# Antibody recognition of an HTH arsR-type domain-containing protein

The target was a bacterial HTH arsR-type domain-containing protein: MNRVVTNIDDVATILKLLGDKTRLTMMALLDNKNCCVCELVEFFQMSQPAISQHLRKLKDAGLLNETKKAQWVFYSVNKEHEMYSLIQDILAHVPDQQEKLKELEEKGTRILCE

The starting antibody Fv, numbered sequentially along each chain, was: VH: QVQLTESGPGLVAPSQSLSITCTVSGFSDYYHRDHWVRQPPGKGLEWLVVIGDEGETSYNSALKSRLSISKDNSKSQVFLKMNSLQTDDTAMYYCARDSTIQYWGQGTTLTVSS VL: DIELTQSPATLSVTPGDSVSLSCRASQSVEAFLHWYQQKSHESPRLLIKYAPILVSGIPSRFSGSGSGTDFTLSINSVETEDFGMYFCQQSFNDTYTFGGGTKLEIK

In silico complex, binder last:
């Protein structure tokens, strides 16, 4: 995997954004799966405005793609970001979030936006 | 299975304070939000307050001067306190869990009477 | 504050009828609108979340629709166990409001 080295300010910005526990977990989840706000509210059990604020910060930094389907807005990691390799290196140290999603599905508490 | 059980005083005189405990059992591997909701006899549901996993709170604006919520995660308990009780605070008081208020206790009746 | 207005207040039907219950919000709640059933002497039961999403274990005769300010709960072919109170509830912007309820009763 090729690593892109830019300037200290850009790297520091990424590290500051991902230094938040919620945003770090959110990126790990969204790197593997598109999610809408409702799914993230259910996953994190946080207020909708708090989830939306975290998404806004990540999107404003160019780390997320946004896709509209019907009434839903889905988010995923922007894999075309020039520092995506750095993000992947960070996320390689984060526990897999898919087991938590599976557990929610088996208990009937997971939602899927359609 | 998540189970919620409310325990409260039953009968309280006007101007006194209410303290109700919600005990949660079953499991909690993830984040959770816990609510208090009340229902006067023969009437509709009134949401009171929520507390999140890290203690963040939001209150019904009409009642917030009289309400407080707290919790003890080590005992899986959530506490409601309501001050300056009046006869129209007579209701069934429910605790509930989840961002969509999905899991409900059976409720505990509070009667405010001389 | 967001108010939810449910209509009608009472709906009398015969088992087998199909019905629709209305919930109208005073301002947009986007898709953050949920539906509950409450039978006599029971706790509320969540049926539908986030407008159209059926909760696991709820019969498929229940469905939800709408977004913004106008929402509908539909029951296709009402069964005798369905009679009771129905409440909508919004969770937009970290606020929580219940509607006044619709009573579904046997005709």
């Amino acid at each position: 995997m090729n690593r892109v080295v830019t300037n200290i300010d850009d790297v520091a910005t990424i590290l500051k954004l991902l230094g938040d526990k919620t945003r770090l977990t959110m990126m790990a989840l969204l790197d593997n799966k598109n999610c809408c706000v409702c799914e993230l509210v259910e996953f994190f059990q946080m207020s909708q405005p708090a989830i939306s604020q975290h998404l806004r910060k990540l999107k404003d930094a160019g780390l997320l793609n946004e896709t509209k389907k019907a009434q839903w807005v889905f988010y995923s990691v922007n894999k075309e970001h020039e520092m995506y390799s750095l993000i992947q290196d960070i996320l390689a140290h984060v526990p897999d979030q898919q087991e938590k999603l599976k557990e929610l599905e088996e208990k009937g508490t997971r939602i899927l936006c359609e | 299975q998540v189970q919620l059980t409310e325990s409260g005083p039953g009968l309280v005189a006007p101007s006194q304070s209410l303290s109700i405990t919600c005990t949660v059992s079953g499991f909690s591997d993830y984040y959770h939000r816990d609510h208090w909701v009340r229902q006067p006899p023969g009437k509709g549901l009134e949401w009171l307050v929520v507390i999140g996993d890290e203690g963040e709170t939001s209150y019904n604006s009409a009642l917030k001067s009289r309400l407080s919520i707290s919790k003890d995660n080590s005992k899986s308990q959530v506490f409601l306190k309501m001050n300056s009780l009046q006869t129209d605070d007579t209701a069934m008081y429910y605790c509930a869990r989840d961002s969509t208020i999905q899991y409900w206790g059976q409720g505990t009746t509070l009667t405010v009477s001389s | 504050d967001i108010e939810l207005t449910q209509s009608p207040a009472t709906l009398s039907v015969t088992p087998g009828d199909s019905v629709s219950l209305s919930c109208r919000a005073s301002q947009s709640v986007e898709a953050f609108l949920h539906w509950y059933q409450q039978k006599s002497h029971e706790s509320p039961r969540l049926l539908i979340k986030y407008a159209p999403i059926l909760v696991s274990g709820i019969p498929s005769r229940f469905s939800g629709s709408g977004s913004g300010t106008d929402f509908t709960l539909s029951i296709n072919s009402v069964e005798t166990e369905d009679f009771g109170m129905y409440f909508c509830q919004q969770s937009f912007n970290d606020t929580y409001t219940f509607g006044g309820g619709t009573k579904l009763e046997i005709k």

All structures and binding effects described here came from calculation, not experiment.

## 1. Light P52->M and F92->Y

Light P52->M with light F92->Y left computed binding essentially unchanged. Methionine took over the proline's contact with target W72, and tyrosine lay against target Q48 as phenylalanine had. Neither found a new partner, and the starting design remained the incumbent.

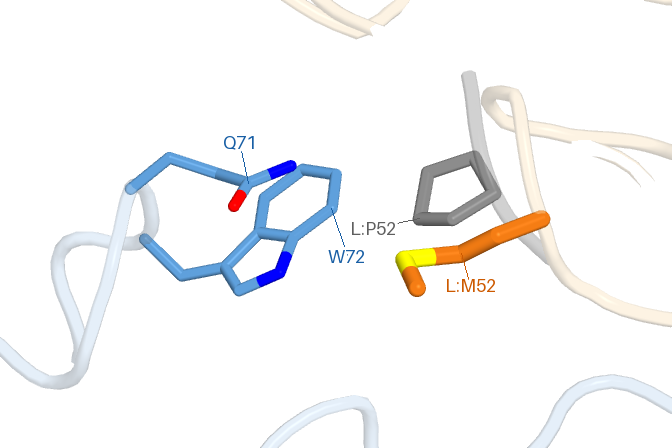
Light P52->M beside target Q71 and W72, with the old side chain gray, the new one orange and target residues blue. Each close-up shows one of several predicted models, with close polar atoms joined by dashes; only those that persist from model to model count as bonds in the text.

## 2. Heavy R33->F and Y103->F, light A31->G

Combining heavy R33->F and Y103->F with light A31->G produced a large predicted loss, and the variant was dropped. Heavy F33 still met target Q45, M46 and S47, but nearby heavy Y31 lost target F44, while light G31 only grazed target W72. Heavy 103 stayed peripheral. A rigid ring may have disturbed CDR-H1, or glycine may have loosened CDR-L1.

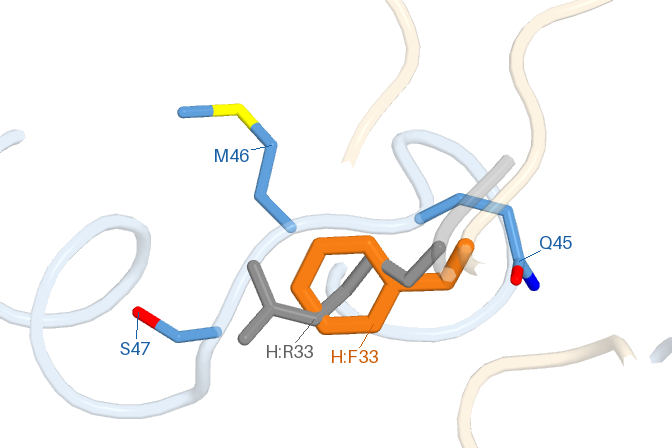
Heavy R33->F beside target Q45, M46 and S47.

## 3. Heavy F27->W and Y30->F, light Y50->N

The variant bearing heavy F27->W, heavy Y30->F and light Y50->N ranked level with the incumbent, which stayed. Light N50 gave up packing against target E42 but kept the hydrogen bond to it and the contact with target C38, suggesting that a small polar group could serve here. Heavy W27 found no stable partner, and heavy 30 moved from target K100 to E103.

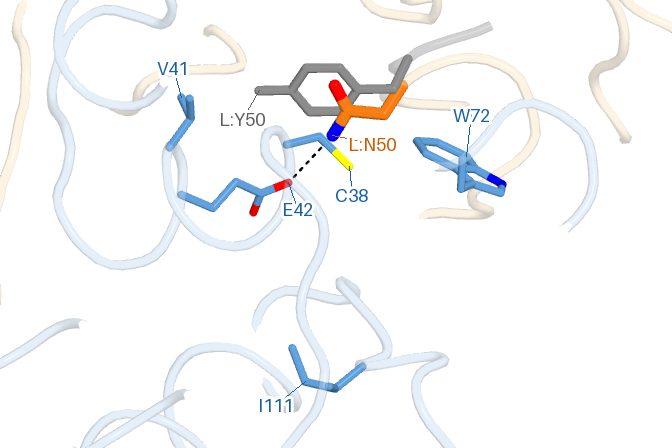
Light Y50->N among target C38, V41, E42, W72 and I111.

## 4. Heavy Y31->E and R33->I, light I53->T

Heavy Y31->E and R33->I, together with light I53->T, made little difference to predicted affinity and were not kept. Heavy E31 surrendered the tyrosine's packing along target F43 to Q45, heavy I33 retained only target Q45, and light T53 left target W72 and I111. Light F32 reached target V37, and heavy D29 no longer sat near the like-charged target E103, which may have offset those losses.

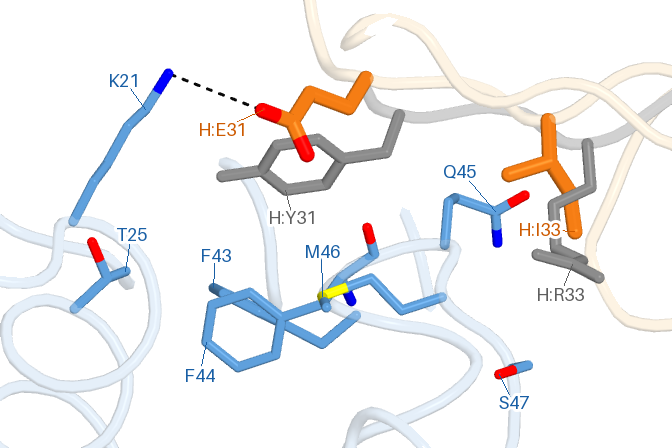
Heavy Y31->E and R33->I with target K21, T25 and F43 through S47.

## 5. Heavy R33->M, light I53->L and N93->S

With heavy R33->M, light I53->L and light N93->S, computed binding went up, and this variant became the incumbent. Heavy M33 laid a flexible, uncharged chain against target Q45 and M46, while light L53 kept target I111 but lost W72. In CDR-L3, the backbone hydrogen bond to target Q48 passed from light 93 to light F92, and light D94 gained a hydrogen bond to target S47. Light F32 also picked up target V37. The gain may reflect this resettling, though no mutation was tested alone.

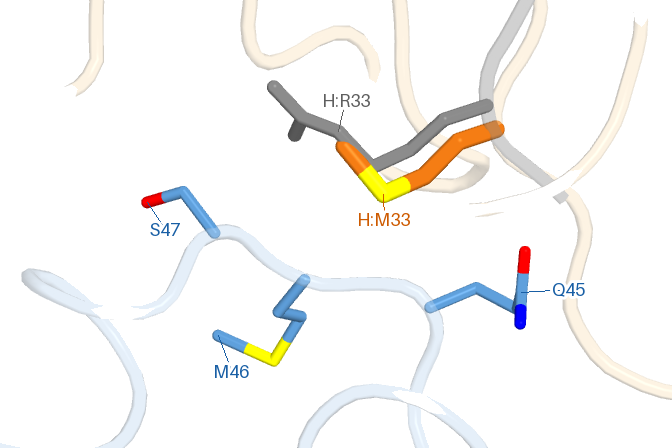
Heavy R33->M beside target Q45, M46 and S47.

## 6. Heavy Y103->D, light P52->M

Pairing heavy Y103->D with light P52->M brought neither a predicted gain nor a loss, so the incumbent stood. Heavy 103 lost its faint touch on target K107, light 52 left target W72, and light D94 left target P49. These contacts apparently contributed little.

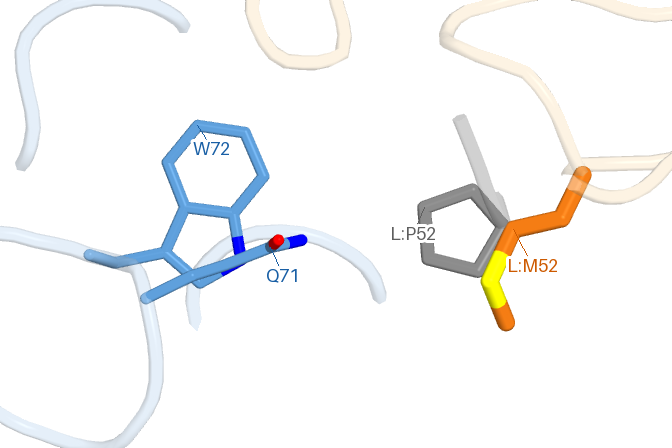
Light P52->M near target Q71 and W72.

## 7. Light Y50->H and D94->Y

Light Y50->H plus light D94->Y ranked alongside the incumbent without replacing it. Histidine, like asparagine earlier, preserved the hydrogen bond to target E42 and the contact with target C38. Light Y94 traded the hydrogen bond to target S47 for packing and still met target P49, seemingly an even exchange.

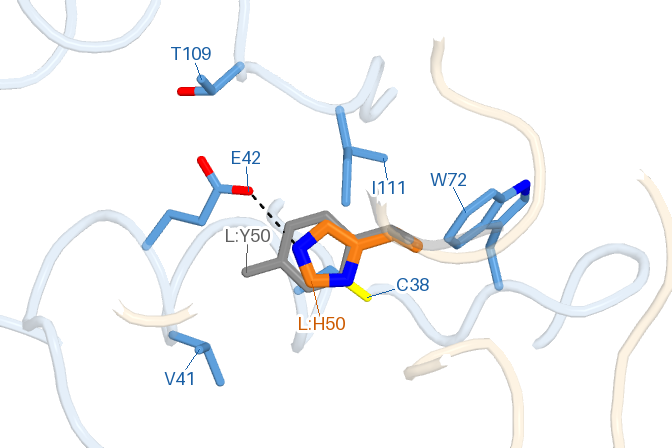
Light Y50->H among target C38, V41, E42, W72, T109 and I111.

## 8. Heavy S28->Y, Y31->F, S99->K and T100->K

The heavy mutations S28->Y, Y31->F, S99->K and T100->K were expected to reduce affinity sharply and were discarded. The complex could not be modelled reliably, leaving the new contacts unknown. In the incumbent, heavy S99 hydrogen-bonded to target E42 and Q45, with heavy T100 alongside. Long lysines may not have fitted there, even though their charge complements glutamate.

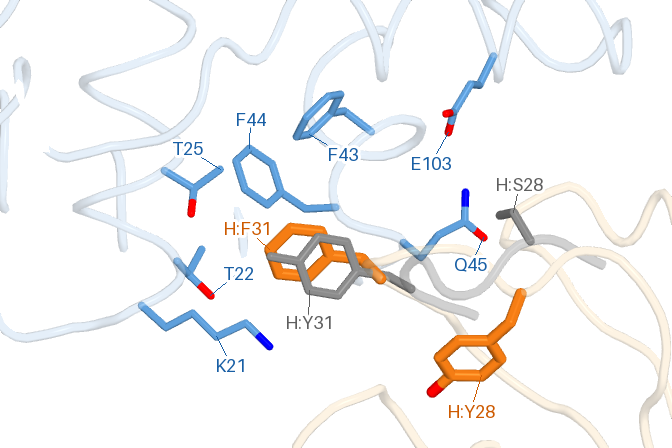
Heavy Y31->F and S28->Y with target K21, T22, T25, F43 through Q45, and E103.

## 9. Heavy D98->V, light Y50->M and F92->R

Computed binding went down steeply with heavy D98->V, light Y50->M and light F92->R, and the incumbent was retained. No trustworthy binding geometry emerged. Valine could not reproduce heavy D98's hydrogen bond to target Q45 or its salt bridge to target K107, and methionine lacked light Y50's donor for target E42. Either loss could have mattered, as could the charge introduced where light F92 had met target Q48.

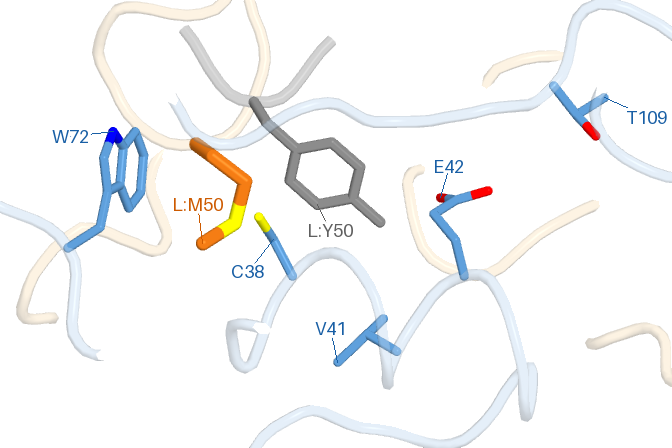
Light Y50->M with target C38, V41, E42, W72 and T109.

## 10. Heavy S99->A, T100->S and Y103->F, light D94->E

Heavy S99->A, T100->S and Y103->F, joined by light D94->E, gave a predicted gain and were carried forward. Heavy A99 lost the serine's side-chain hydrogen bonds but kept the backbone bond to target Q45. Heavy S100 now bonded to target E42 through both backbone and side chain, where threonine had only brushed it. Heavy F103 settled against target T109, and light K49 engaged target I111 and the T109 backbone. Together these additions plausibly outweighed the losses, which included light 94's hydrogen bond to target S47.

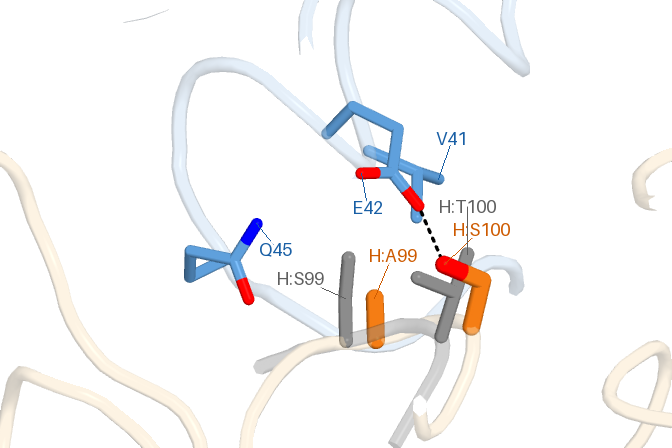
Heavy S99->A and T100->S beside target V41, E42 and Q45.

## 11. Heavy Y30->L and Y31->R

After heavy Y30->L and Y31->R, computed binding held steady, and the incumbent stayed. Heavy L30 packed against target E103, L104 and K107, where tyrosine had made scant contact. Heavy R31 still covered target F43 to Q45 but lost both packing and a hydrogen bond with target K100. The changes may have cancelled.

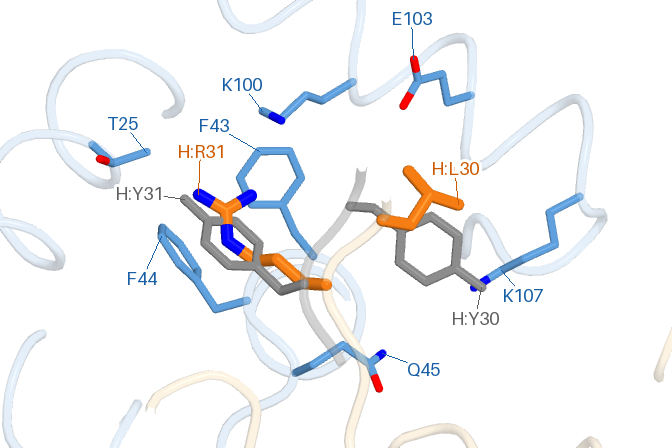
Heavy Y31->R and Y30->L with target T25, F43 through Q45, K100, E103 and K107.

## 12. Heavy S100->G, light F32->I and Y50->N

A variant with heavy S100->G, light F32->I and light Y50->N ranked far lower and was set aside. Its placement on the target was uncertain. Glycine removed a hydroxyl that had bonded to target E42, and the light mutations removed rings that had covered target V37, C38, Q48 and I111. Since light N50 was tolerated in variant 3, the other mutations, or their combination with it in this newer background, were the likelier cause.

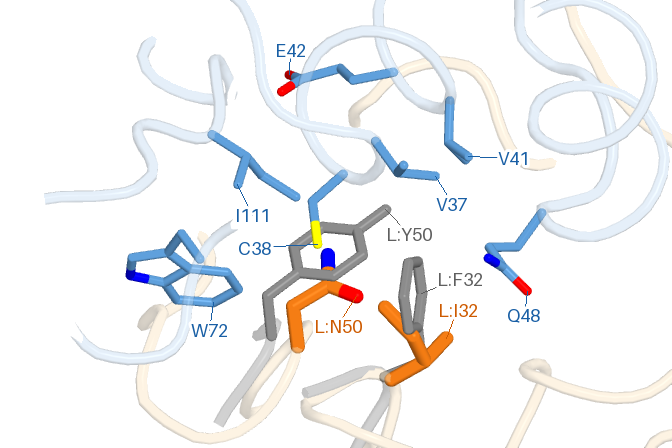
Light Y50->N and F32->I with target V37, C38, V41, E42, Q48, W72 and I111.

## 13. Heavy Y31->L, light A31->V

Heavy Y31->L with light A31->V was expected to enhance affinity, and the pair entered the incumbent. Light V31 reached target Q71 as well as W72, consistent with room for a larger nonpolar group. Heavy L31 kept target F44 and Q45, released F43 and K100, and gained a backbone hydrogen bond to target K107. Elsewhere, heavy F27 met target K107, heavy Y30 bonded to target E106, and heavy Q102 bonded to the backbone of target G108. Heavy D29 also escaped the like charge of target E103, so part of the benefit may have been indirect.

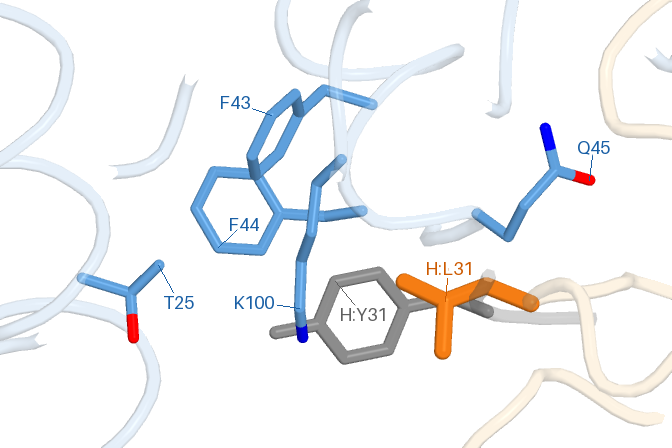
Heavy Y31->L among target T25, F43, F44, Q45 and K100.

## 14. Heavy E54->I, light Y50->G

Introducing heavy E54->I and light Y50->G led to a large predicted loss, and neither was kept. The antibody shifted on the target. Light Y50 had contacted target C38, E42, W72 and I111, whereas glycine merely skimmed target T13. Heavy I54 found target Q48 and P49, but heavy F27 and L31 lost their hold on target K107, and heavy D98 its bond to target Q45. Removing the tyrosine probably cost an anchor, although the isoleucine may also have encouraged the shift.

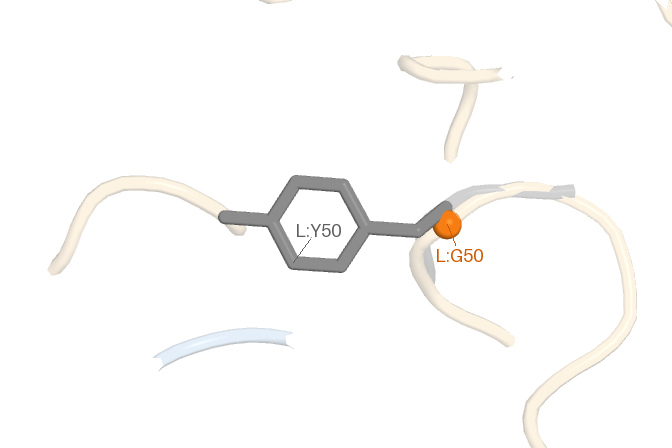
Light Y50->G, with the old binder superimposed on the new pose and no target residue near enough to draw.

## 15. Heavy L31->F, A99->G, S100->G and F103->Y

With heavy L31->F, A99->G, S100->G and F103->Y, the variant ranked lower than the incumbent. Heavy G100 lost the hydrogen bonds to target E42, and heavy Y103 scarcely reached target T109, although heavy G99 kept the backbone bond to target Q45. Heavy F31 regained target F43, but heavy 27 and 31 lost target K107, and heavy Y30 its bond to target E106. A salt bridge between light K49 and target E42 apparently could not compensate.

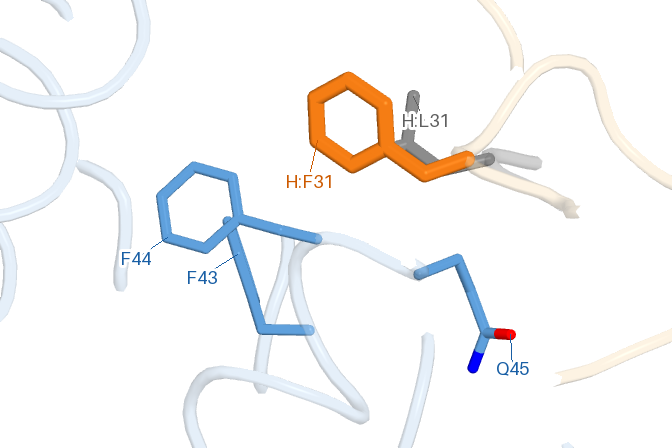
Heavy L31->F beside target F43, F44 and Q45.

## The resulting design and the target's preferences

Variant 13 was the best overall, ranking far above the start with a confidently predicted interface. It carried heavy Y31->L, R33->M, S99->A, T100->S and Y103->F, and light A31->V, I53->L, N93->S and D94->E.

Its sequence was: VH: QVQLTESGPGLVAPSQSLSITCTVSGFSDYLHMDHWVRQPPGKGLEWLVVIGDEGETSYNSALKSRLSISKDNSKSQVFLKMNSLQTDDTAMYYCARDASIQFWGQGTTLTVSS VL: DIELTQSPATLSVTPGDSVSLSCRASQSVEVFLHWYQQKSHESPRLLIKYAPLLVSGIPSRFSGSGSGTDFTLSINSVETEDFGMYFCQQSFSETYTFGGGTKLEIK

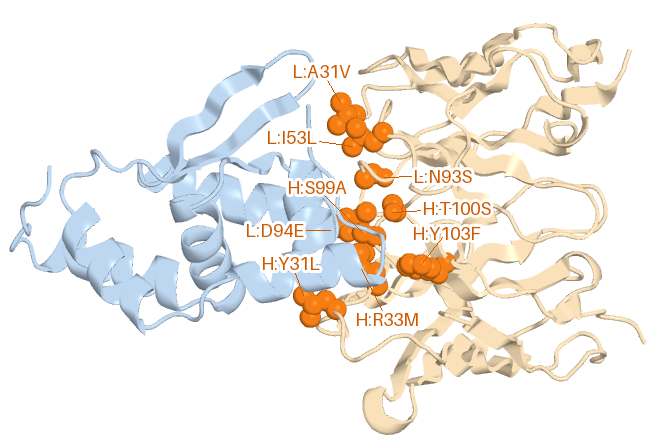
The final complex, with the target pale blue, the binder pale orange and side chains that differ from the start as orange spheres.

The predictions favored a polar core around target E42 and Q45, served by aspartate at heavy 98, small residues such as alanine and serine at heavy 99 and 100, and a hydrogen-bond donor at light 50. Around it they favored nonpolar packing: leucine and methionine at heavy 31 and 33 along target F44 to M46, phenylalanine at heavy 103 on target T109, aliphatic groups at light 31 and 53 by target W72, and aromatic rings at light 32 and 92 by target Q48.

Because mutations always came in groups, the cautions are inferences. The predictions disfavored lysines at heavy 99 and 100, phenylalanine at heavy 31 or 33, glycine at heavy 100, light 31 or light 50, and above all combinations that stripped away the hydrogen-bonding partners of target E42 and Q45.